The target is MlpB, a lipoprotein from Myxococcus, in the form of this sequence: MKATSWAVVGVMMFAGACAKRDEAVQLAPAKVESPQAAAPAMHMKPASSAPTAAMGQPGSLTRLADPSLVCMVNNQMMGKPQIPIEVAGQTYYGCCDMCKDRLAKDATARTATDPVSQKPVDKAKAVIGITHDGNAIYFENEETFSTYSKQLASATK

The starting design is a 76-residue, three-helix minibinder: SPMSRNMEEFADWFMEDFPEYYERRYRRGDMDEEELDQMFDQMANILEKMARSPGNRRKYRRYRRIYDRYYRRYRR

Computed backbone of the complex, before any changes:
Amino acid sequence: MKATSWAVVGVMMFAGACAKRDEAVQLAPAKVESPQAAAPAMHMKPASSAPTAAMGQPGSLTRLADPSLVCMVNNQMMGKPQIPIEVAGQTYYGCCDMCKDRLAKDATARTATDPVSQKPVDKAKAVIGITHDGNAIYFENEETFSTYSKQLASATK
Amino acid sequence: SPMSRNMEEFADWFMEDFPEYYERRYRRGDMDEEELDQMFDQMANILEKMARSPGNRRKYRRYRRIYDRYYRRYRR
Repeated sequence: MKATSWAVVGVMMFAGACAKRDEAVQLAPAKVESPQAAAPAMHMKPASSAPTAAMGQPGSLTRLADPSLVCMVNNQMMGKPQIPIEVAGQTYYGCCDMCKDRLAKDATARTATDPVSQKPVDKAKAVIGITHDGNAIYFENEETFSTYSKQLASATK
Repeated sequence: SPMSRNMEEFADWFMEDFPEYYERRYRRGDMDEEELDQMFDQMANILEKMARSPGNRRKYRRYRRIYDRYYRRYRR
């Protein structure tokens, strides 16, 4: 992270961009980036916590046993245990210090809506499902999780 | 893969609030490097998803400038 690479070789170079002396070099820290679809990570660290394609096929929903693997503010499956915070006797998980502060101060960040029952769910007590692209969905119980999992599988064919 | 509504909402909140949050900690001399590393990790994640999502070009450029400005100060 602190050692974010400026090794930006290997992107499709645009000759004549407003780069310093090595215009063919990937993004310099201070220069304005040309929009190149293949080069958004040139001077940024890879997202270390992003879900991978190994989360299954489109339309699959995985029951998450360990809620600490989700950031409850961005509602994404992360690649590592997230930071716990206690709020009124319940444990929530956030990806960073700003996220912990939001979970502590904003009750709407602690609550989700079950997509089957349409009822509010406390994220600390939810059954959590993870989609193939890493989105967390919060369910009131195992029954609504199972119902949604079947609906998602049918809709994806 | 397009950005989900959840990630767009998160990005909007996070990138709009981060400058004031950073300045408050900087001003107090209360800079925890690990916590800042985690927040820049989140910005990188947002920017990667936006770069792959059609229709977010203006937001991408705006949020990229925030990332570049504060990452340079942090990494000095």

Its first helix lays Phe10, Trp13, Phe14 and Phe18 against a largely nonpolar target patch around Val73, Cys96, Met98 and Cys99. The binder's second helix adds Met39 and Gln42, while its Arg25 and Glu35 both lie near target Asp97. All structures and binding effects here are model predictions, and experiments might show something different.

What does Leu36Tyr/Arg72Asn/Tyr74Asp do, when none of the original residues holds a steady target contact? The calculation strongly disfavors it and finds no reliable pose. Contacts do not explain this, though Asn and Asp, both poor helix formers, may unsettle the third helix.

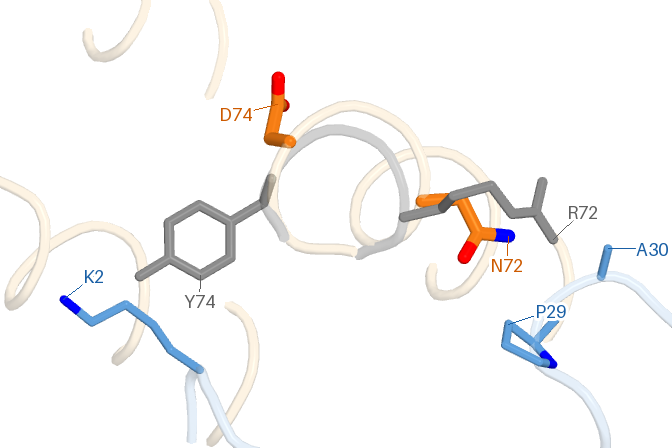
Arg72Asn/Tyr74Asp on the earlier pose near target Lys2, Pro29 and Ala30, with old side chains gray, new ones orange and target residues blue. Here and below, any dashes link polar atoms that lie close in one sampled model; only those that persist from model to model count as bonds in the text.

How does Phe10Met/Glu48Ala fare, given that Phe10 rests on target Val73, Asn74 and Cys99 and Glu48 only grazes the target? It is far inferior by the score, and its placement is uncertain. Flexible methionine may be a poor substitute for a flat ring, although Glu48Ala could contribute.

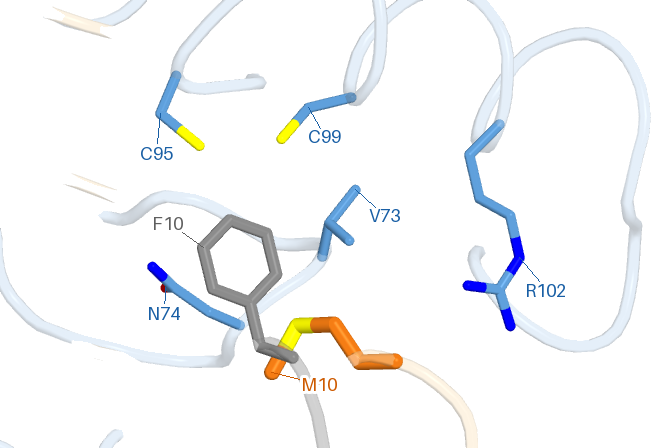
Phe10Met beside target Val73, Asn74 and Cys99.

What about Phe18Tyr/Glu33Ala/Tyr71Leu, where Phe18 lies against target Met98, Glu33 is free and Tyr71 brushes target Lys2? The modelled interface deteriorates sharply, leaving no dependable pose. One possible cause is the cost of burying a hydroxyl beside the nonpolar Met98.

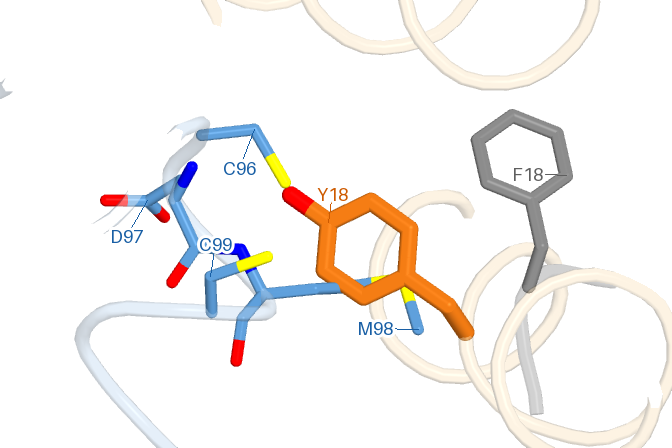
Phe18Tyr on the earlier pose near target Cys96 and Met98.

Does Phe10Tyr/Arg57Met/Arg72Gln, altering the ring on target Val73 and two noncontacting positions, make a difference? The score is about level, so the starting design remains the template. Tyr10 keeps the ring's partners, suggesting room for a hydroxyl here, and in a shifted pose binder Asn6 hydrogen-bonds to target Asn75 and the Asn74 backbone.

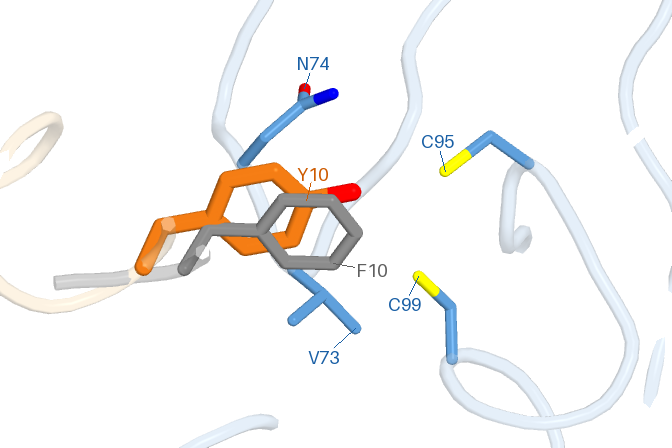
Phe10Tyr beside target Val73, Asn74 and Cys99.

What follows from Glu33Arg/Glu35Ser/Ala44Glu, when Glu33 is free, Glu35 presses against target Asp97 and Ala44 skims target Met44 and Lys45? The modelled interface improves, and this variant becomes the template. Ser35 hydrogen-bonds to Asp97, Arg33 has no steady partner, and Glu44 grazes target Lys45 and Pro46. The pose shifts, and binder Tyr21 and Arg25 lose their polar links to Asp97. Relief of repulsion between two acids is a plausible reason for the gain, though Glu35Ser is not tested alone.

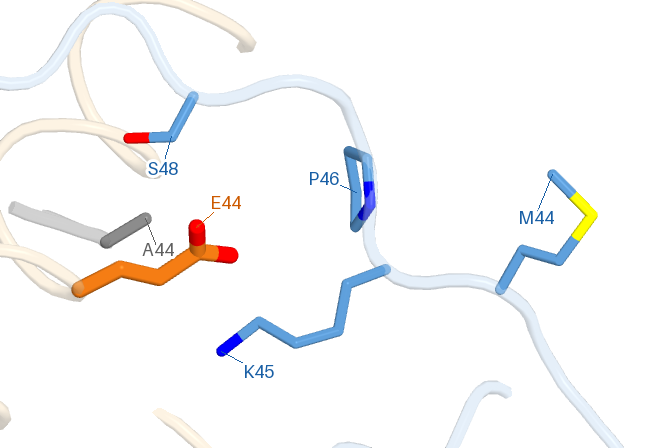
Ala44Glu near target Met44, Lys45 and Pro46.

In this template, Asn6 hydrogen-bonds to target Asn75, Asp41 brushes target Ala47 and Ser49, and Arg75 is free, so what does Asn6Val/Asp41Glu/Arg75Phe do? It is heavily disfavored by the calculation, which cannot place it with confidence. Valine's side chain cannot hydrogen-bond, which may account for part of the loss.

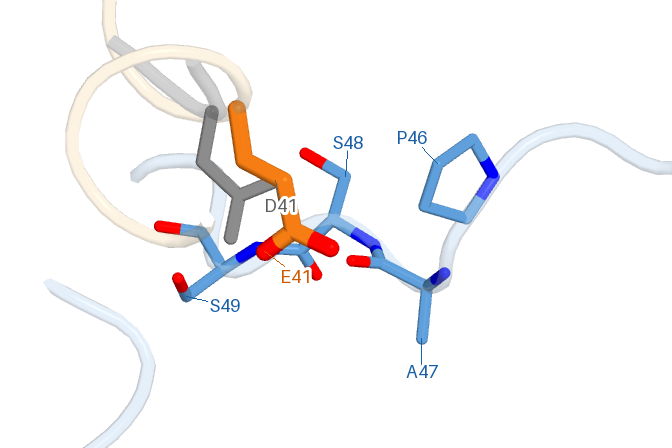
Asp41Glu on the earlier pose near target Ala47 and Ser49.

How does Phe10Arg/Arg25Glu compare, replacing the ring on target Val73 and an arginine now salt-bridged to target Asp101? By the score it is far inferior, with no trustworthy pose. Either substitution could be responsible, since one brings charge into a nonpolar patch and the other would set acid against acid.

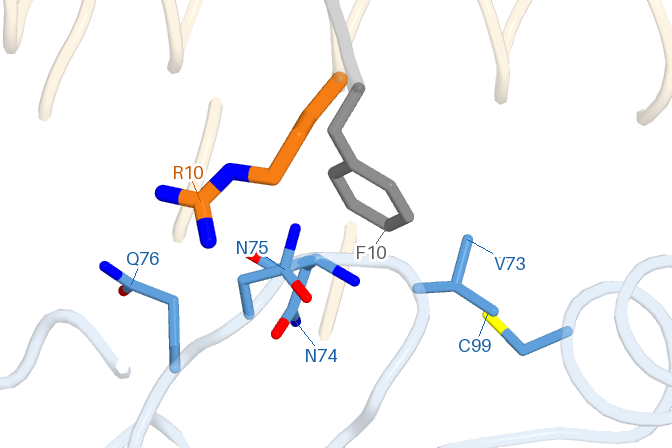
Phe10Arg on the earlier pose near target Val73, Asn74 and Cys99.

What happens with Phe10Tyr/Asp37Glu, which changes that same ring and a noncontacting acid in the second helix? The calculation favors it, and both substitutions enter the template. Tyr10 still meets target Val73, Asn74 and Cys99, Glu37 stays free, and a shift in pose costs binder Gln42 a hydrogen bond to Asn74. These contacts do not explain the gain, and the earlier round containing Phe10Tyr was neutral.

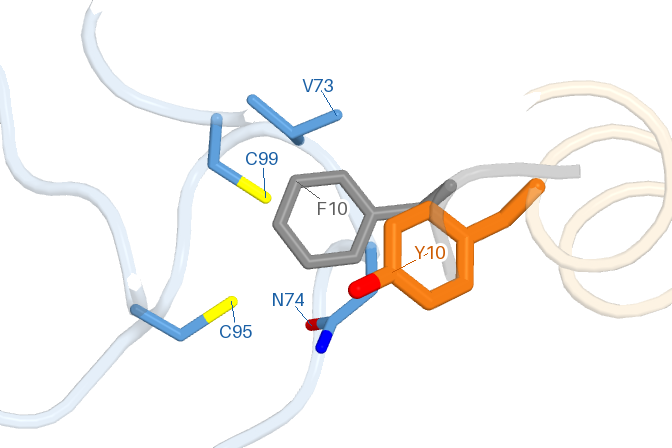
Phe10Tyr among target Val73, Asn74, Cys95 and Cys99.

Where does Tyr21Phe/Asn45Phe/Leu47Met lead, when Tyr21 hydrogen-bonds to target Asp101, Asn45 bonds to the target's Ser49 backbone and Leu47 touches target Trp6? The modelled interface holds about even, and the template stays. Phe21 still lies on target Asp97, Met98 and Asp101, but the other two positions disengage and binder Arg25 loses its salt bridge. Binder Gln42 regains its bond to target Asn74, perhaps compensating.

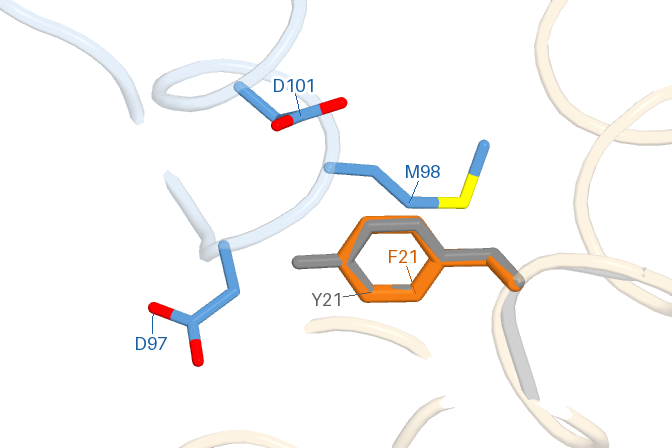
Tyr21Phe on the new pose beside target Asp97, Met98 and Asp101.

What comes of Tyr10Phe/Arg25Gln/Tyr71Val, affecting the ring on target Val73, the bridge to target Asp101 and a free tyrosine? The modelled interface deteriorates greatly. The binder sits differently, with Phe10 keeping the ring's contacts and Gln25 finding none. The missing charge may matter, although the previous round lost the same bridge without an overall penalty.

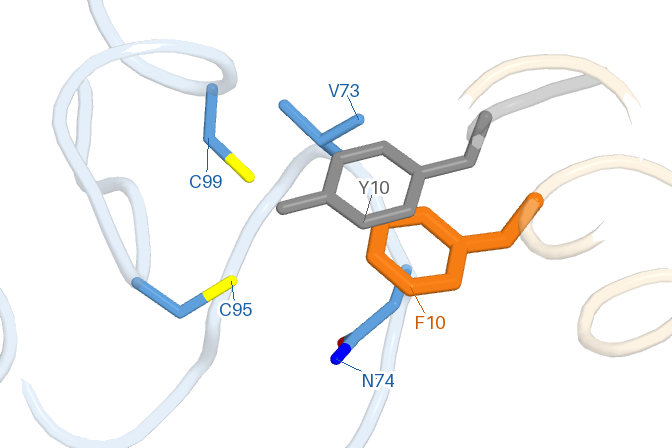
Tyr10Phe beside target Val73, Asn74 and Cys99.

How is Asn45Phe/Arg64Lys received, with Asn45 meeting target Ser49 and Ala50 and Arg64 unengaged? The calculation is roughly indifferent, and neither substitution is kept. Phe45 rests on target Pro51, Lys64 reaches target Val32, and binder Gln42 again bonds to target Asn74, possibly offsetting the lost backbone hydrogen bond.

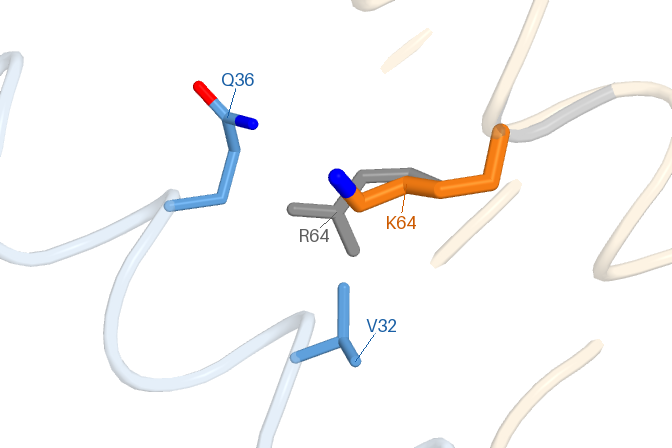
Arg64Lys on the new pose near target Val32 and Gln36.

What does Glu44Asp/Glu48Phe/Arg76Asp bring, given that Glu44 grazes target Trp6, Glu48 lies against it and Arg76 is free? The variant is inferior by the score. Asp44 meets target Lys45, Phe48 only skims target Met42, and binder Asn45 loses its bond to target Ser49. The new ring seems to gain too little packing to repay what is lost.

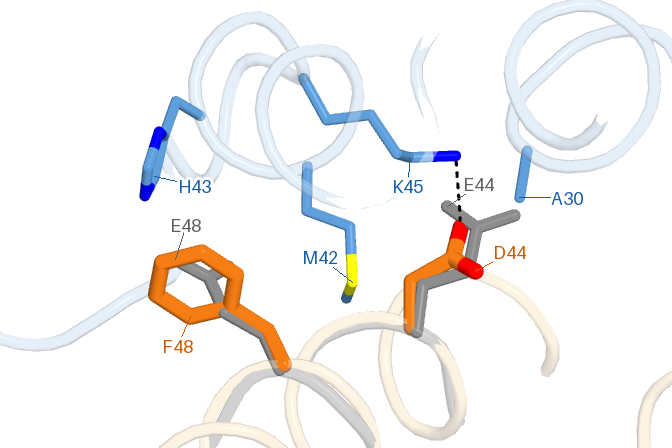
Glu44Asp/Glu48Phe on the new pose near target Met42 and Lys45.

And Glu34Trp/Gln42Asn/Tyr74Gln, where only Gln42 has steady partners, target Cys95 and Cys96? This round is strongly disfavored by the calculation. In a different pose, Trp34 nestles among target Met42, Thr62, Leu64, Met77 and Ile130, while the shorter Asn42 loses the cysteines. The tryptophan may draw the binder toward a competing arrangement.

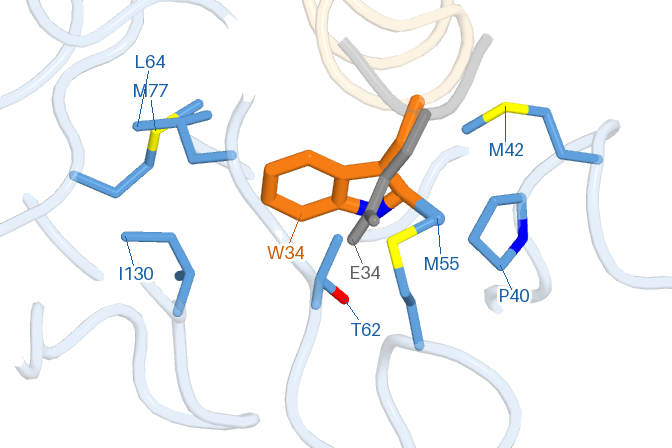
Glu34Trp on the new pose among target Met42, Leu64, Met77 and Ile130.

What is the effect of Phe14Leu/Phe40Glu/Tyr67Phe, when Phe14 covers target Cys96 and Met98 and the others lack steady contacts? The modelled interface deteriorates markedly. The pose changes and Leu14 reaches only Met98. The smaller side chain may underfill the patch, or Glu40 may disturb packing between the binder's helices.

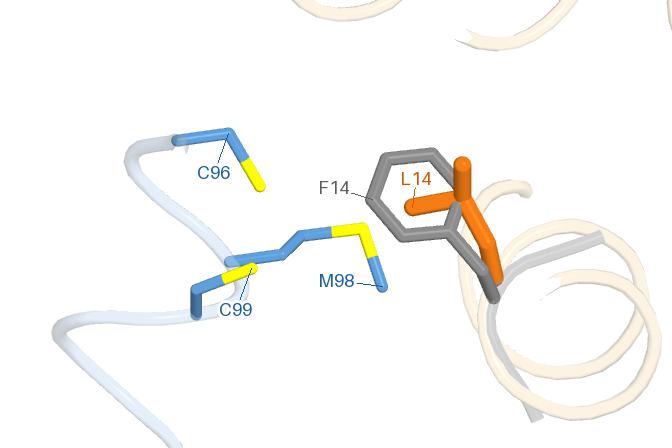
Phe14Leu beside target Cys96, Met98 and Cys99.

How does Tyr10Phe/Tyr21Asn/Tyr60Val turn out, with Tyr10 on its usual patch, Tyr21 across target Asp97, Met98 and Asp101, and Tyr60 free? It proves far inferior by the score. In another pose, Phe10 loses target Cys99 and Asn21 retains only Met98. Since phenylalanine was tolerated at both interface positions earlier, losing the ring at 21 is a reasonable suspect.

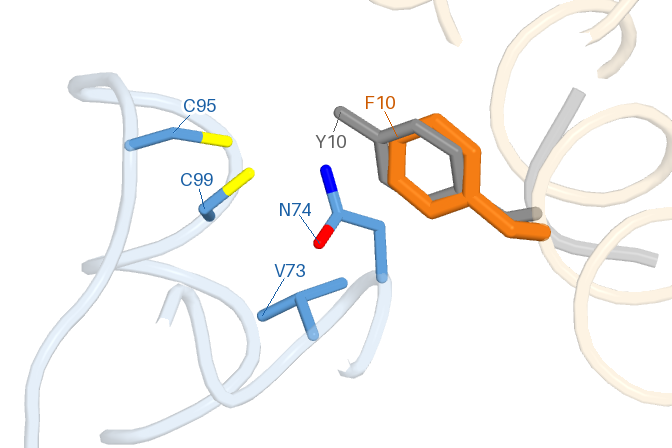
Tyr10Phe near target Val73, Asn74 and Cys99.

Does Asn56Gln/Arg64Lys matter, at a loop position and a third-helix position without steady target contacts? The score is essentially unchanged, and the template stands. The pose shifts, but neither new residue engages the target, as might be expected of conservative substitutions outside the interface.

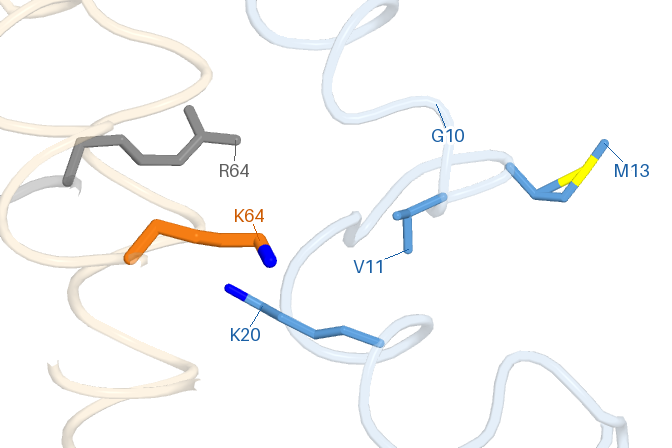
Arg64Lys with target Val11, Met13 and Lys20.

The best design overall, superior to the start by the score and with a confidently predicted interface, carries Phe10Tyr/Glu33Arg/Glu35Ser/Asp37Glu/Ala44Glu: SPMSRNMEEYADWFMEDFPEYYERRYRRGDMDRESLEQMFDQMENILEKMARSPGNRRKYRRYRRIYDRYYRRYRR

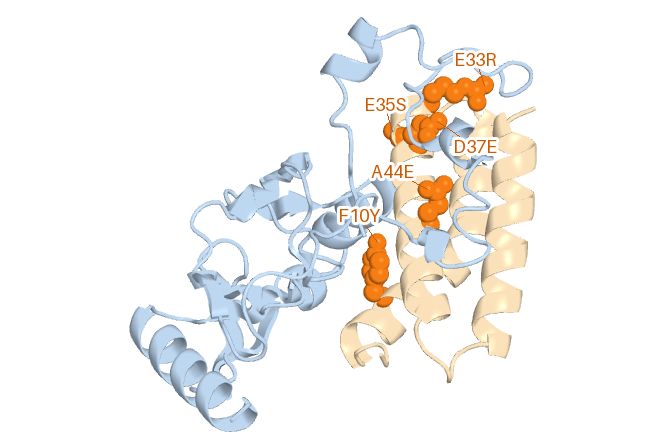
The final complex, with the target pale blue, the binder pale orange and side chains differing from the start as orange spheres.

The predictions favor a binder whose first helix presents an aromatic face, Tyr10, Trp13, Phe14, Phe18 and Tyr21, to the target surface around Val73 and Cys96 to Cys99, supported by binder Met39 and Gln42. Positions 10 and 21 appear to need a ring, with tyrosine at both in the best design. Around this face, the favored arrangement pairs binder Asn6 with target Asn74 and Asn75, a small neutral Ser35 with target Asp97, and a positive Arg25 with target Asp101. Binder positions 45 and 64 are more permissive.

Because substitutions came in groups, individual cautions remain inferences. The calculations argue against charge or methionine at binder position 10, a hydroxyl at 18, smaller side chains at 14, 21 or 42, and acids facing the target's Asp97 and Asp101. They also suggest care with drastic substitutions outside the interface, which may disturb the fold or redirect the binder.